Substitutions in a nanobody designed against the methyltransferase RsmD

The target, 16S rRNA (guanine(966)-N(2))-methyltransferase RsmD from a marine metagenome, has the sequence: MGAIGQDLIGAHVLDLFAGSGALGLEALSRGASSVVFVERSRRALATLRANVQLLDAESRVTVIANDATSFAKSLTSGAYDLALADPPYGRGLASYLIEIFRKSEFASQLWVEHPRTDLMPEFPGLRQRKYGHTVISIVEANP

The starting nanobody, numbered sequentially rather than by an antibody scheme, is: EVQLVESGGGLVQAGGSLRLSCVASGIISRRSQLAWYRQPPGNERDWVATINYTNSVDADSVKGRFTVSRDNAKNTLYLQMNSLEPEDTATYYCWDIRRAIWGQGTLVTVSS

Computed backbone of the complex, before any changes:
């Protein structure tokens, strides 16, 4: 996912549905000061921890073995500067995460990757960037 | 380095109350979120409540019975637990969300 084209200098980043850690590790390369990764799969956690170690990123990374939507529900407003998510397709998780975010605004921005075929809520604060079959939905918290 | 130390656990009869404390070393910023989790015997850690500088949110299982609060001058997080039930028996942990740091835990046992 190369859609994040901005500097993240000093940002506290949350990577929900972390998988191998590609999104959060990219955020570190763009200047993020820390990344919290949330992933529930034992196989994915092993890969993620190995990638963090390979990149000598341990001091800026926290890995949480948990369900991503359960973790998001435990947050109140302003927990992070940026939340990133690339949920598994076909389960409605992208739209569900956006609804969680609309209620609590747990980050300054939420970026969710999903296929073009997902049914997404329509509201004025939802922005989208389209990249072939993939969409990035972007929601900002109110100041 | 931030450390979290919980206290206030113990044995209490059903229907009783306890107040847990979590003292944080170091400065807790306005952007910090602190949470209580609990781990019942033989089970995973479950979220209980989270508080930031201005707002809190509670798990449905404890709504109306538990109240989270903080004293920023003392770097202390509190959990007031009322109307305790045997199902509330667990080790209670304090959690700094941004730093992902756990305390050592304090055991609460609710007898019937």
């Amino acid at each position: 996912m190369g859609a994040i084209g901005q500097d993240l200098i000093g940002a506290h980043v949350l990577d929900l549905f972390a998988g191998s850690g590609a999104l959060g590790l990219e955020a570190l390369s763009r200047g993020a000061s820390s990344v919290v990764f949330v992933e529930r799969s034992r196989r994915a956690l092993a890969t993620l921890r190995a990638n963090v170690q390979l990149l000598d990123a341990e001091s800026r990374v926290t890995v949480i073995a948990n369900d991503a939507t359960s973790f998001a529900k435990s947050l109140t407003s302003g927990a992070y500067d940026l939340a990133l998510a690339d949920p598994p397709y076909g389960r409605g998780l992208a739209s569900y995460l956006i609804e969680i975010f609309r209620k609590s605004e747990f980050a300054s921005q939420l970026w969710v990757e999903h296929p073009r075929t997902d049914l997404m809520p329509e509201f004025p604060g939802l922005r989208q960037r389209k990249y072939g079959h993939t969409v990035i939905s972007i929601v900002e918290a109110n100041p | 380095e931030v450390q979290l130390v919980e206290s206030g656990g113990g044995l209490v009869q059903a229907g009783g109350s306890l107040r847990l404390s979590c003292v944080a070393s170091g400065i807790i910023s306005r952007r910090s979120q602190l949470a209580w989790y609990r781990q019942p015997p033989g089970n995973e850690r479950d979220w209980v409540a989270t508080i930031n500088y201005t707002n809190s949110v509670d798990a449905d299982s404890v709504k109306g019975r538990f109240t989270v609060s903080r004293d920023n001058a003392k770097n202390t997080l509190y959990l007031q637990m009322n109307s305790l039930e045997p199902e509330d028996t667990a080790t209670y942990y304090c959690w700094d969300i941004r730093r992902a740091i756990w305390g050592q835990g304090t055991l609460v046992t609710v007898s019937s």

The site centers on the target's loop from L75 to D81, together with helical residues F71, K73 and S74 and strand residues including H12, T62 and I64. The nanobody's CDR2 lies against S74 to S77, CDR1 reaches T76 and D81, and CDR3 spans the loop's far end and the strands. All structures and binding effects described here, however credible, are computed rather than measured.

The starting design is the first lead. The first variant combines V57K in CDR2, where valine rests against target T76, with A100G in CDR3, where alanine rests against target T62. Predicted binding is essentially unchanged, and neither substitution is kept. K57 hydrogen-bonds to the backbone of K73 and L75, and the G100 backbone to T62, but binder R98 loses its hydrogen bond to H12, so gains and losses may cancel.

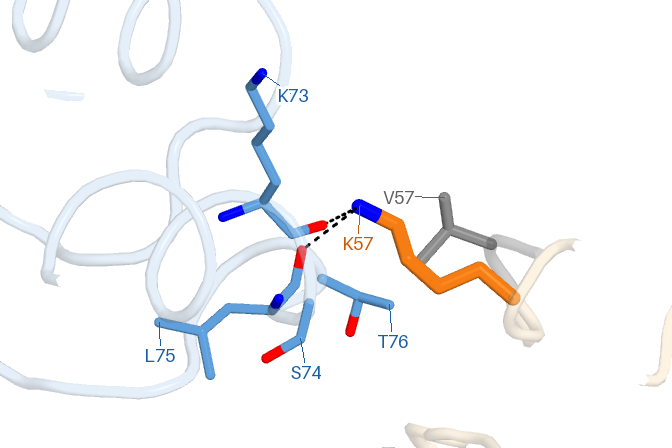
V57K beside target K73 to T76, with the old side chain gray, the new one orange and target residues blue. Throughout, dashed lines are the polar contacts of just the one model drawn; some don't hold up in repeat predictions, and the text doesn't count them.

R98G, R99G and A100S alter CDR3 together. R98 lies against target H12 and hydrogen-bonds to it and to the A79 backbone, while R99 grazes T62 and A100 leans on it. Predicted binding is far weaker, with no reliable placement of the nanobody. Losing R98's contacts and loosening the loop with glycines could both contribute.

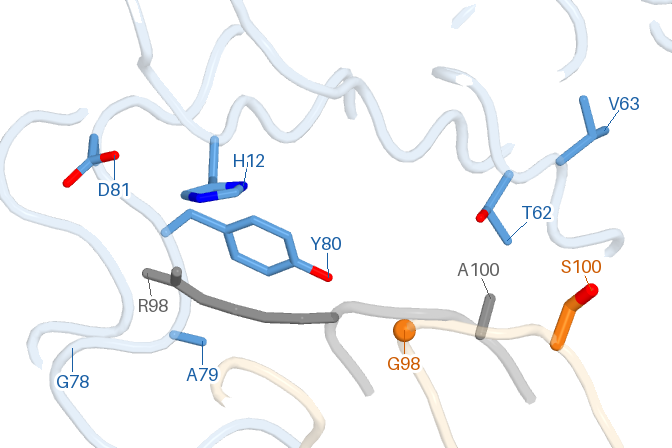
R98G and A100S near target H12, T62 and G78 to D81.

The next variant joins Q33T in CDR1 and N52Q in CDR2 with R98Y. Q33 and N52 hydrogen-bond to target T76 and the S77 backbone, and R98 holds H12 and A79. The model finds no convincing complex and predicts much weaker binding. Hydrogen bonds depend on precise reach, which all three substitutions alter, so none can be singled out.

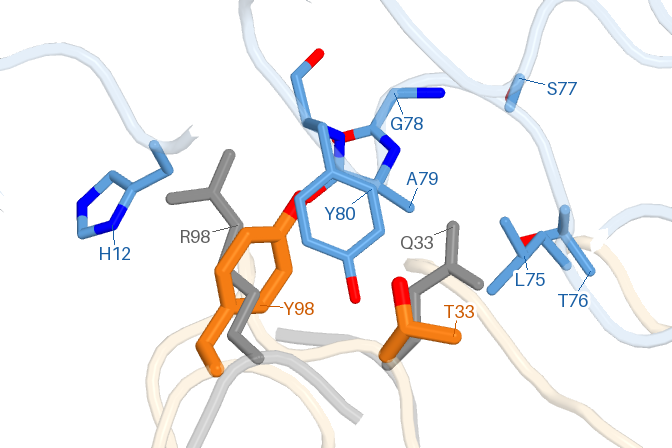
R98Y and Q33T, superposed on the earlier pose, near target H12 and L75 to Y80.

N52Q is then paired with N55L and S56T, all in CDR2. N52 bonds to target T76 and S77, whereas N55 and S56 only brush this loop. Again predicted binding is far weaker and the pose uncertain. Glutamine may be too long for position 52, although its effect is not isolated.

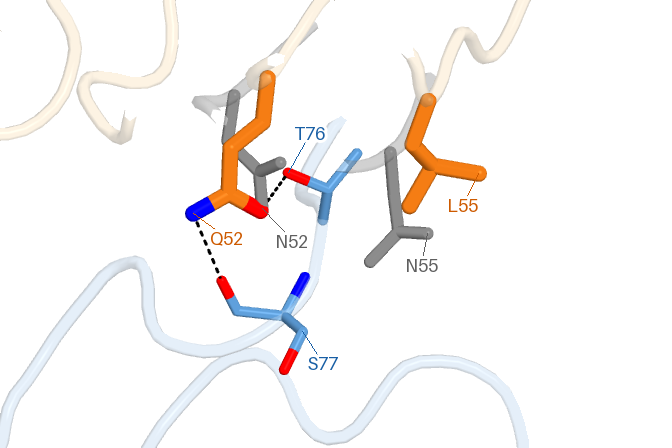
N52Q and N55L beside target T76 and S77.

V57E, R98Y and A100Y replace the residues lying against target T76, H12 and T62, respectively. The prediction is much weaker binding, without a dependable pose. Glutamate could be unwelcome near backbone carbonyls, and the bulky tyrosines may not fit against the strands.

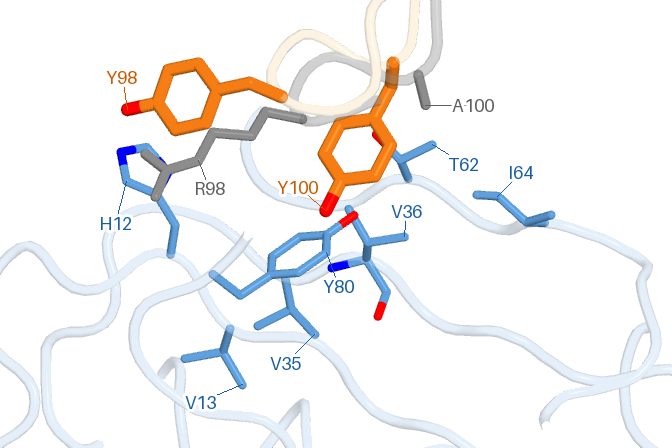
R98Y and A100Y, superposed on the earlier pose, near target H12, V36, T62, I64 and Y80.

Another variant combines R31K, S56I and V57K. R31, in CDR1, forms a salt bridge with target D81, while S56 skims T76 and V57 rests on it. Predicted binding weakens sharply, and no trustworthy pose emerges. Since the first variant tolerates K57, suspicion falls on the shorter lysine at 31 or the bulkier isoleucine at 56.

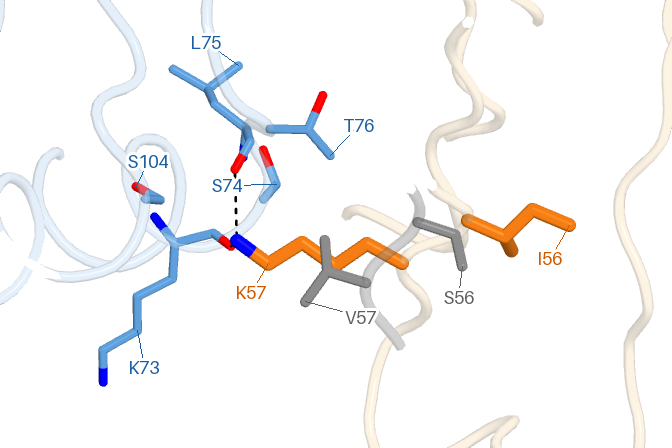
V57K and S56I near target K73 to T76 and S104.

V57K is next combined with N55I and I97V. N55 and V57 sit by target T76, and I97, in CDR3, contacts L75 and Y80, with a backbone hydrogen bond to the latter. Predicted binding is stronger, and this variant becomes the current lead. K57 again bonds to the K73 and L75 backbone, plausibly because its amine suits carbonyls exposed at the helix end. I55 remains peripheral, V97 keeps the nonpolar contacts without the hydrogen bond, and binder R98 now also rests on Y80. The credit cannot be divided here.

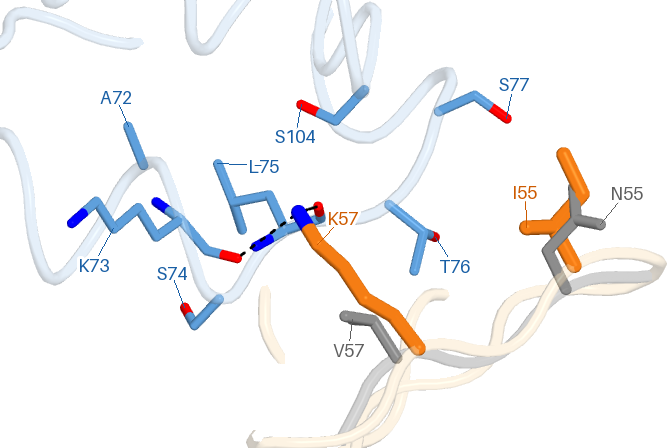
V57K and N55I near target A72 to S77 and S104.

A100G is now made alone, removing a methyl group that touches target T62 and I64. The result is stronger predicted binding, and glycine joins the current lead. Its backbone hydrogen-bonds to T62, while binder W95 gains contact with F71 and R98 bonds to the G78 backbone. The R31 salt bridge and R98's hydrogen bond to H12 are lost. Glycine probably lets CDR3 settle closer to the strand, though the first variant suggests that the benefit depends on the surrounding sequence.

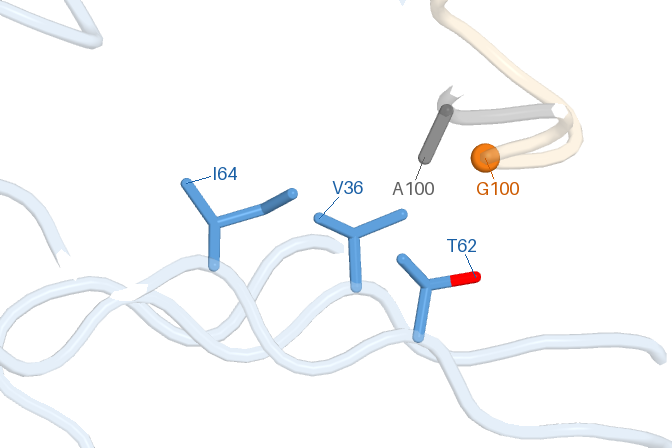
A100G beside target V36, T62 and I64.

I55G and R98K follow. In the current lead, I55 rests on target T76, and R98 lies against H12, bonds to the G78 and A79 backbone and forms a salt bridge with D81. Predicted binding is weaker, so both are dropped. G55 makes no lasting contact and K98 retains only H12. Lysine keeps the charge but apparently cannot reproduce arginine's spread of hydrogen bonds, although G55 may share the cost.

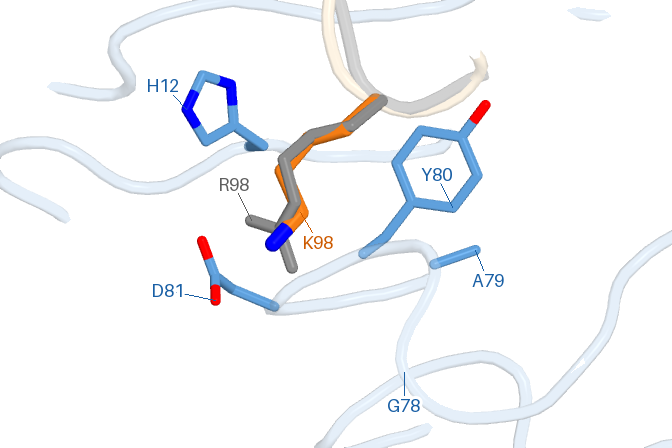
R98K near target H12 and G78 to D81.

I55H exchanges the isoleucine on target T76 for a polar ring. Predicted binding hardly moves, and the current lead stands. Histidine only grazes T76, suggesting that close packing here contributes little.

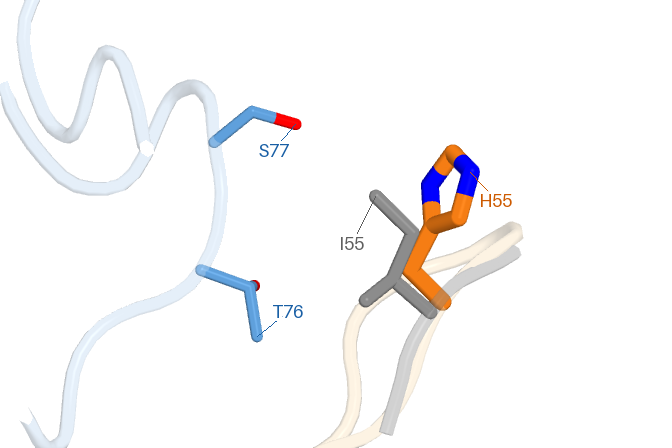
I55H beside target T76 and S77.

R98V, on its own, replaces the arginine that links target H12, G78, A79 and D81. Much weaker binding is predicted. Valine touches H12 and A79 but offers neither charge nor side-chain hydrogen bonds, and the return of the salt bridge between binder R31 and D81 does not compensate. Arginine's polar contacts thus appear central.

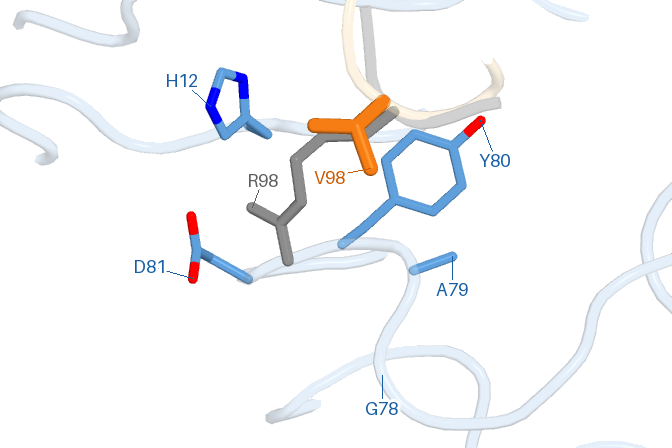
R98V near target H12 and G78 to D81.

W95R and R98L change both the CDR3 tryptophan lying on target I64 and F71 and the arginine reaching D81. Predicted binding is far weaker, with no credible docked arrangement. The pair puts a charge on a hydrophobic patch and a hydrocarbon among polar partners, though losing R98 might alone explain the result.

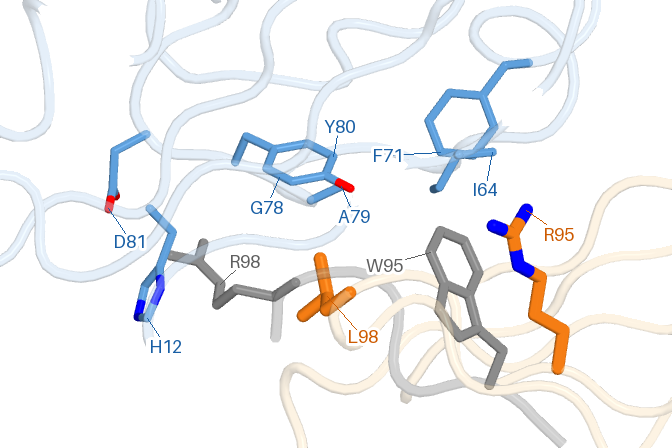
R98L and W95R near target H12, I64, F71 and G78 to D81.

G100R adds a long side chain where the binder's backbone bonds to target T62. Predicted binding comes out weaker, and glycine stays. Arginine touches S34, V36 and R60 and hydrogen-bonds to T62 and the S59 and V61 backbone. However, binder W95 loses I64 and F71, and V97 loses the backbone bond to Y80 that it has in the current lead. The added bulk seems to displace CDR3 from more valuable contacts.

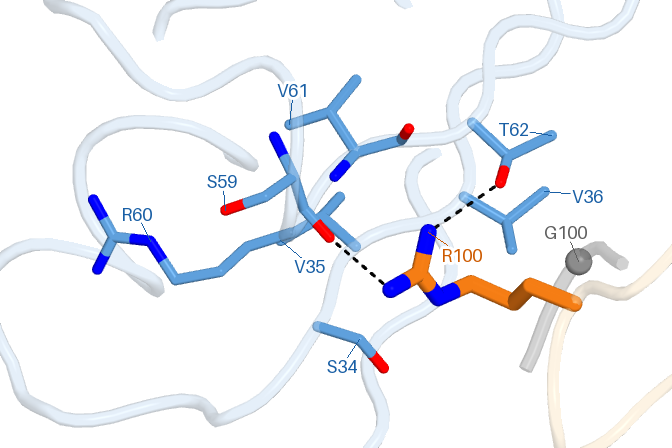
G100R near target S34 to V36 and S59 to T62.

V97I restores the original isoleucine where valine touches and backbone-bonds to target Y80. Weaker binding is predicted, and valine is retained. Isoleucine keeps both interactions and adds L75, and binder R31 regains D81, so the contacts do not explain the loss.

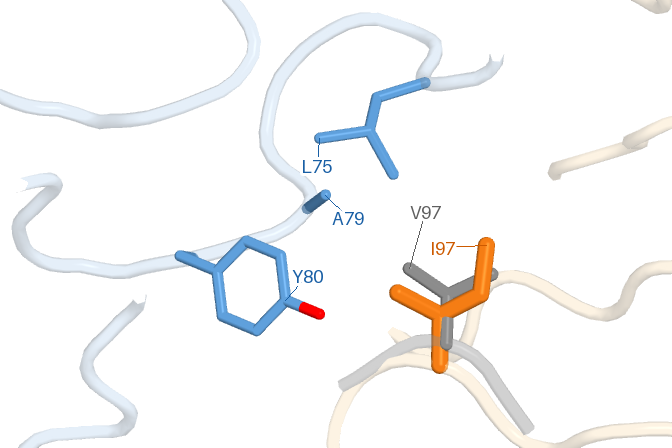
V97I beside target L75, A79 and Y80.

N52D and I55V modify CDR2, where N52 hydrogen-bonds to target T76 and I55 rests against it. Predicted binding is far stronger, and both enter the current lead. D52 keeps the hydrogen bond, V55 only skims T76, and binder Q33 loses contact with A79. A carboxylate may accept the threonine's hydrogen bond better than an amide does, but the contacts reveal no obvious gain and neither substitution is tested alone.

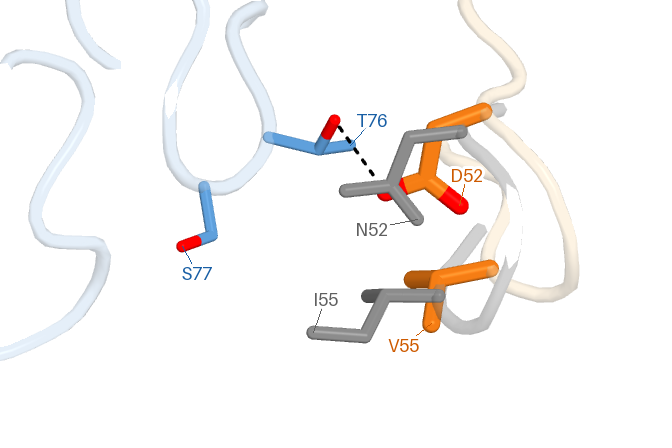
N52D and I55V beside target T76 and S77.

V55I and V97I enlarge the valines that brush target T76 and hold Y80, respectively. This variant has far weaker predicted binding and is set aside. I55 makes no persistent contact, while I97 again adds L75. The direction agrees with V97I alone, but the contacts do not account for the size of the drop.

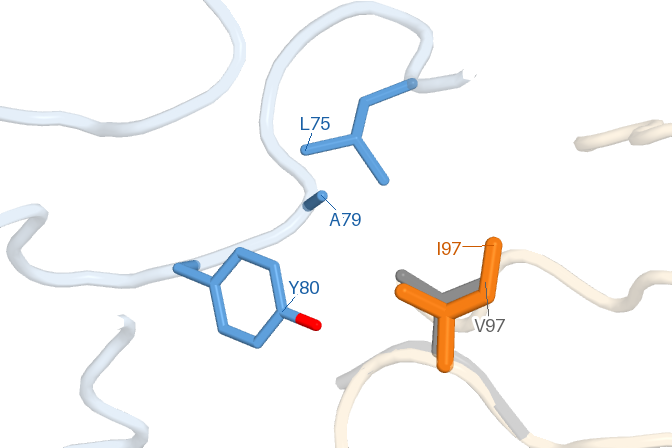
V97I near target L75, A79 and Y80.

The best design overall carries N52D, N55V, V57K, I97V and A100G. It has a confidently modelled interface and far stronger predicted binding than the start, and its sequence is: EVQLVESGGGLVQAGGSLRLSCVASGIISRRSQLAWYRQPPGNERDWVATIDYTVSKDADSVKGRFTVSRDNAKNTLYLQMNSLEPEDTATYYCWDVRRGIWGQGTLVTVSS

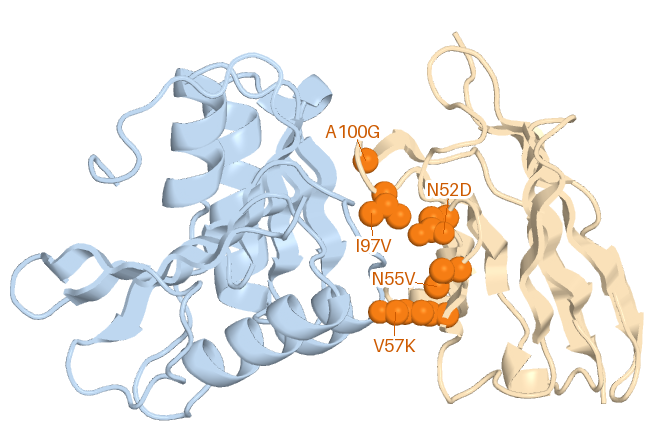
The final complex, with the target pale blue, the binder pale orange and side chains that differ from the start as orange spheres.

The predictions favor a binder that grips the target's loop with hydrogen bonds while covering the neighboring hydrophobic patch. Binder Q33 and D52 engage T76, and T50 and K57 bond to the backbone from K73 to L75. Arginine at 98 spans H12, G78, A79 and D81, and W95 covers V36, I64 and F71, with framework W47 and W102 resting on S74 and I64. Small residues are preferred elsewhere in CDR3: valine at 97 against Y80 and glycine at 100 against T62. Position 55 is peripheral, and its valine is supported only alongside D52. The changes to avoid are replacing R98 and adding bulk at 97 or 100, where even extra contacts come with weaker predicted binding.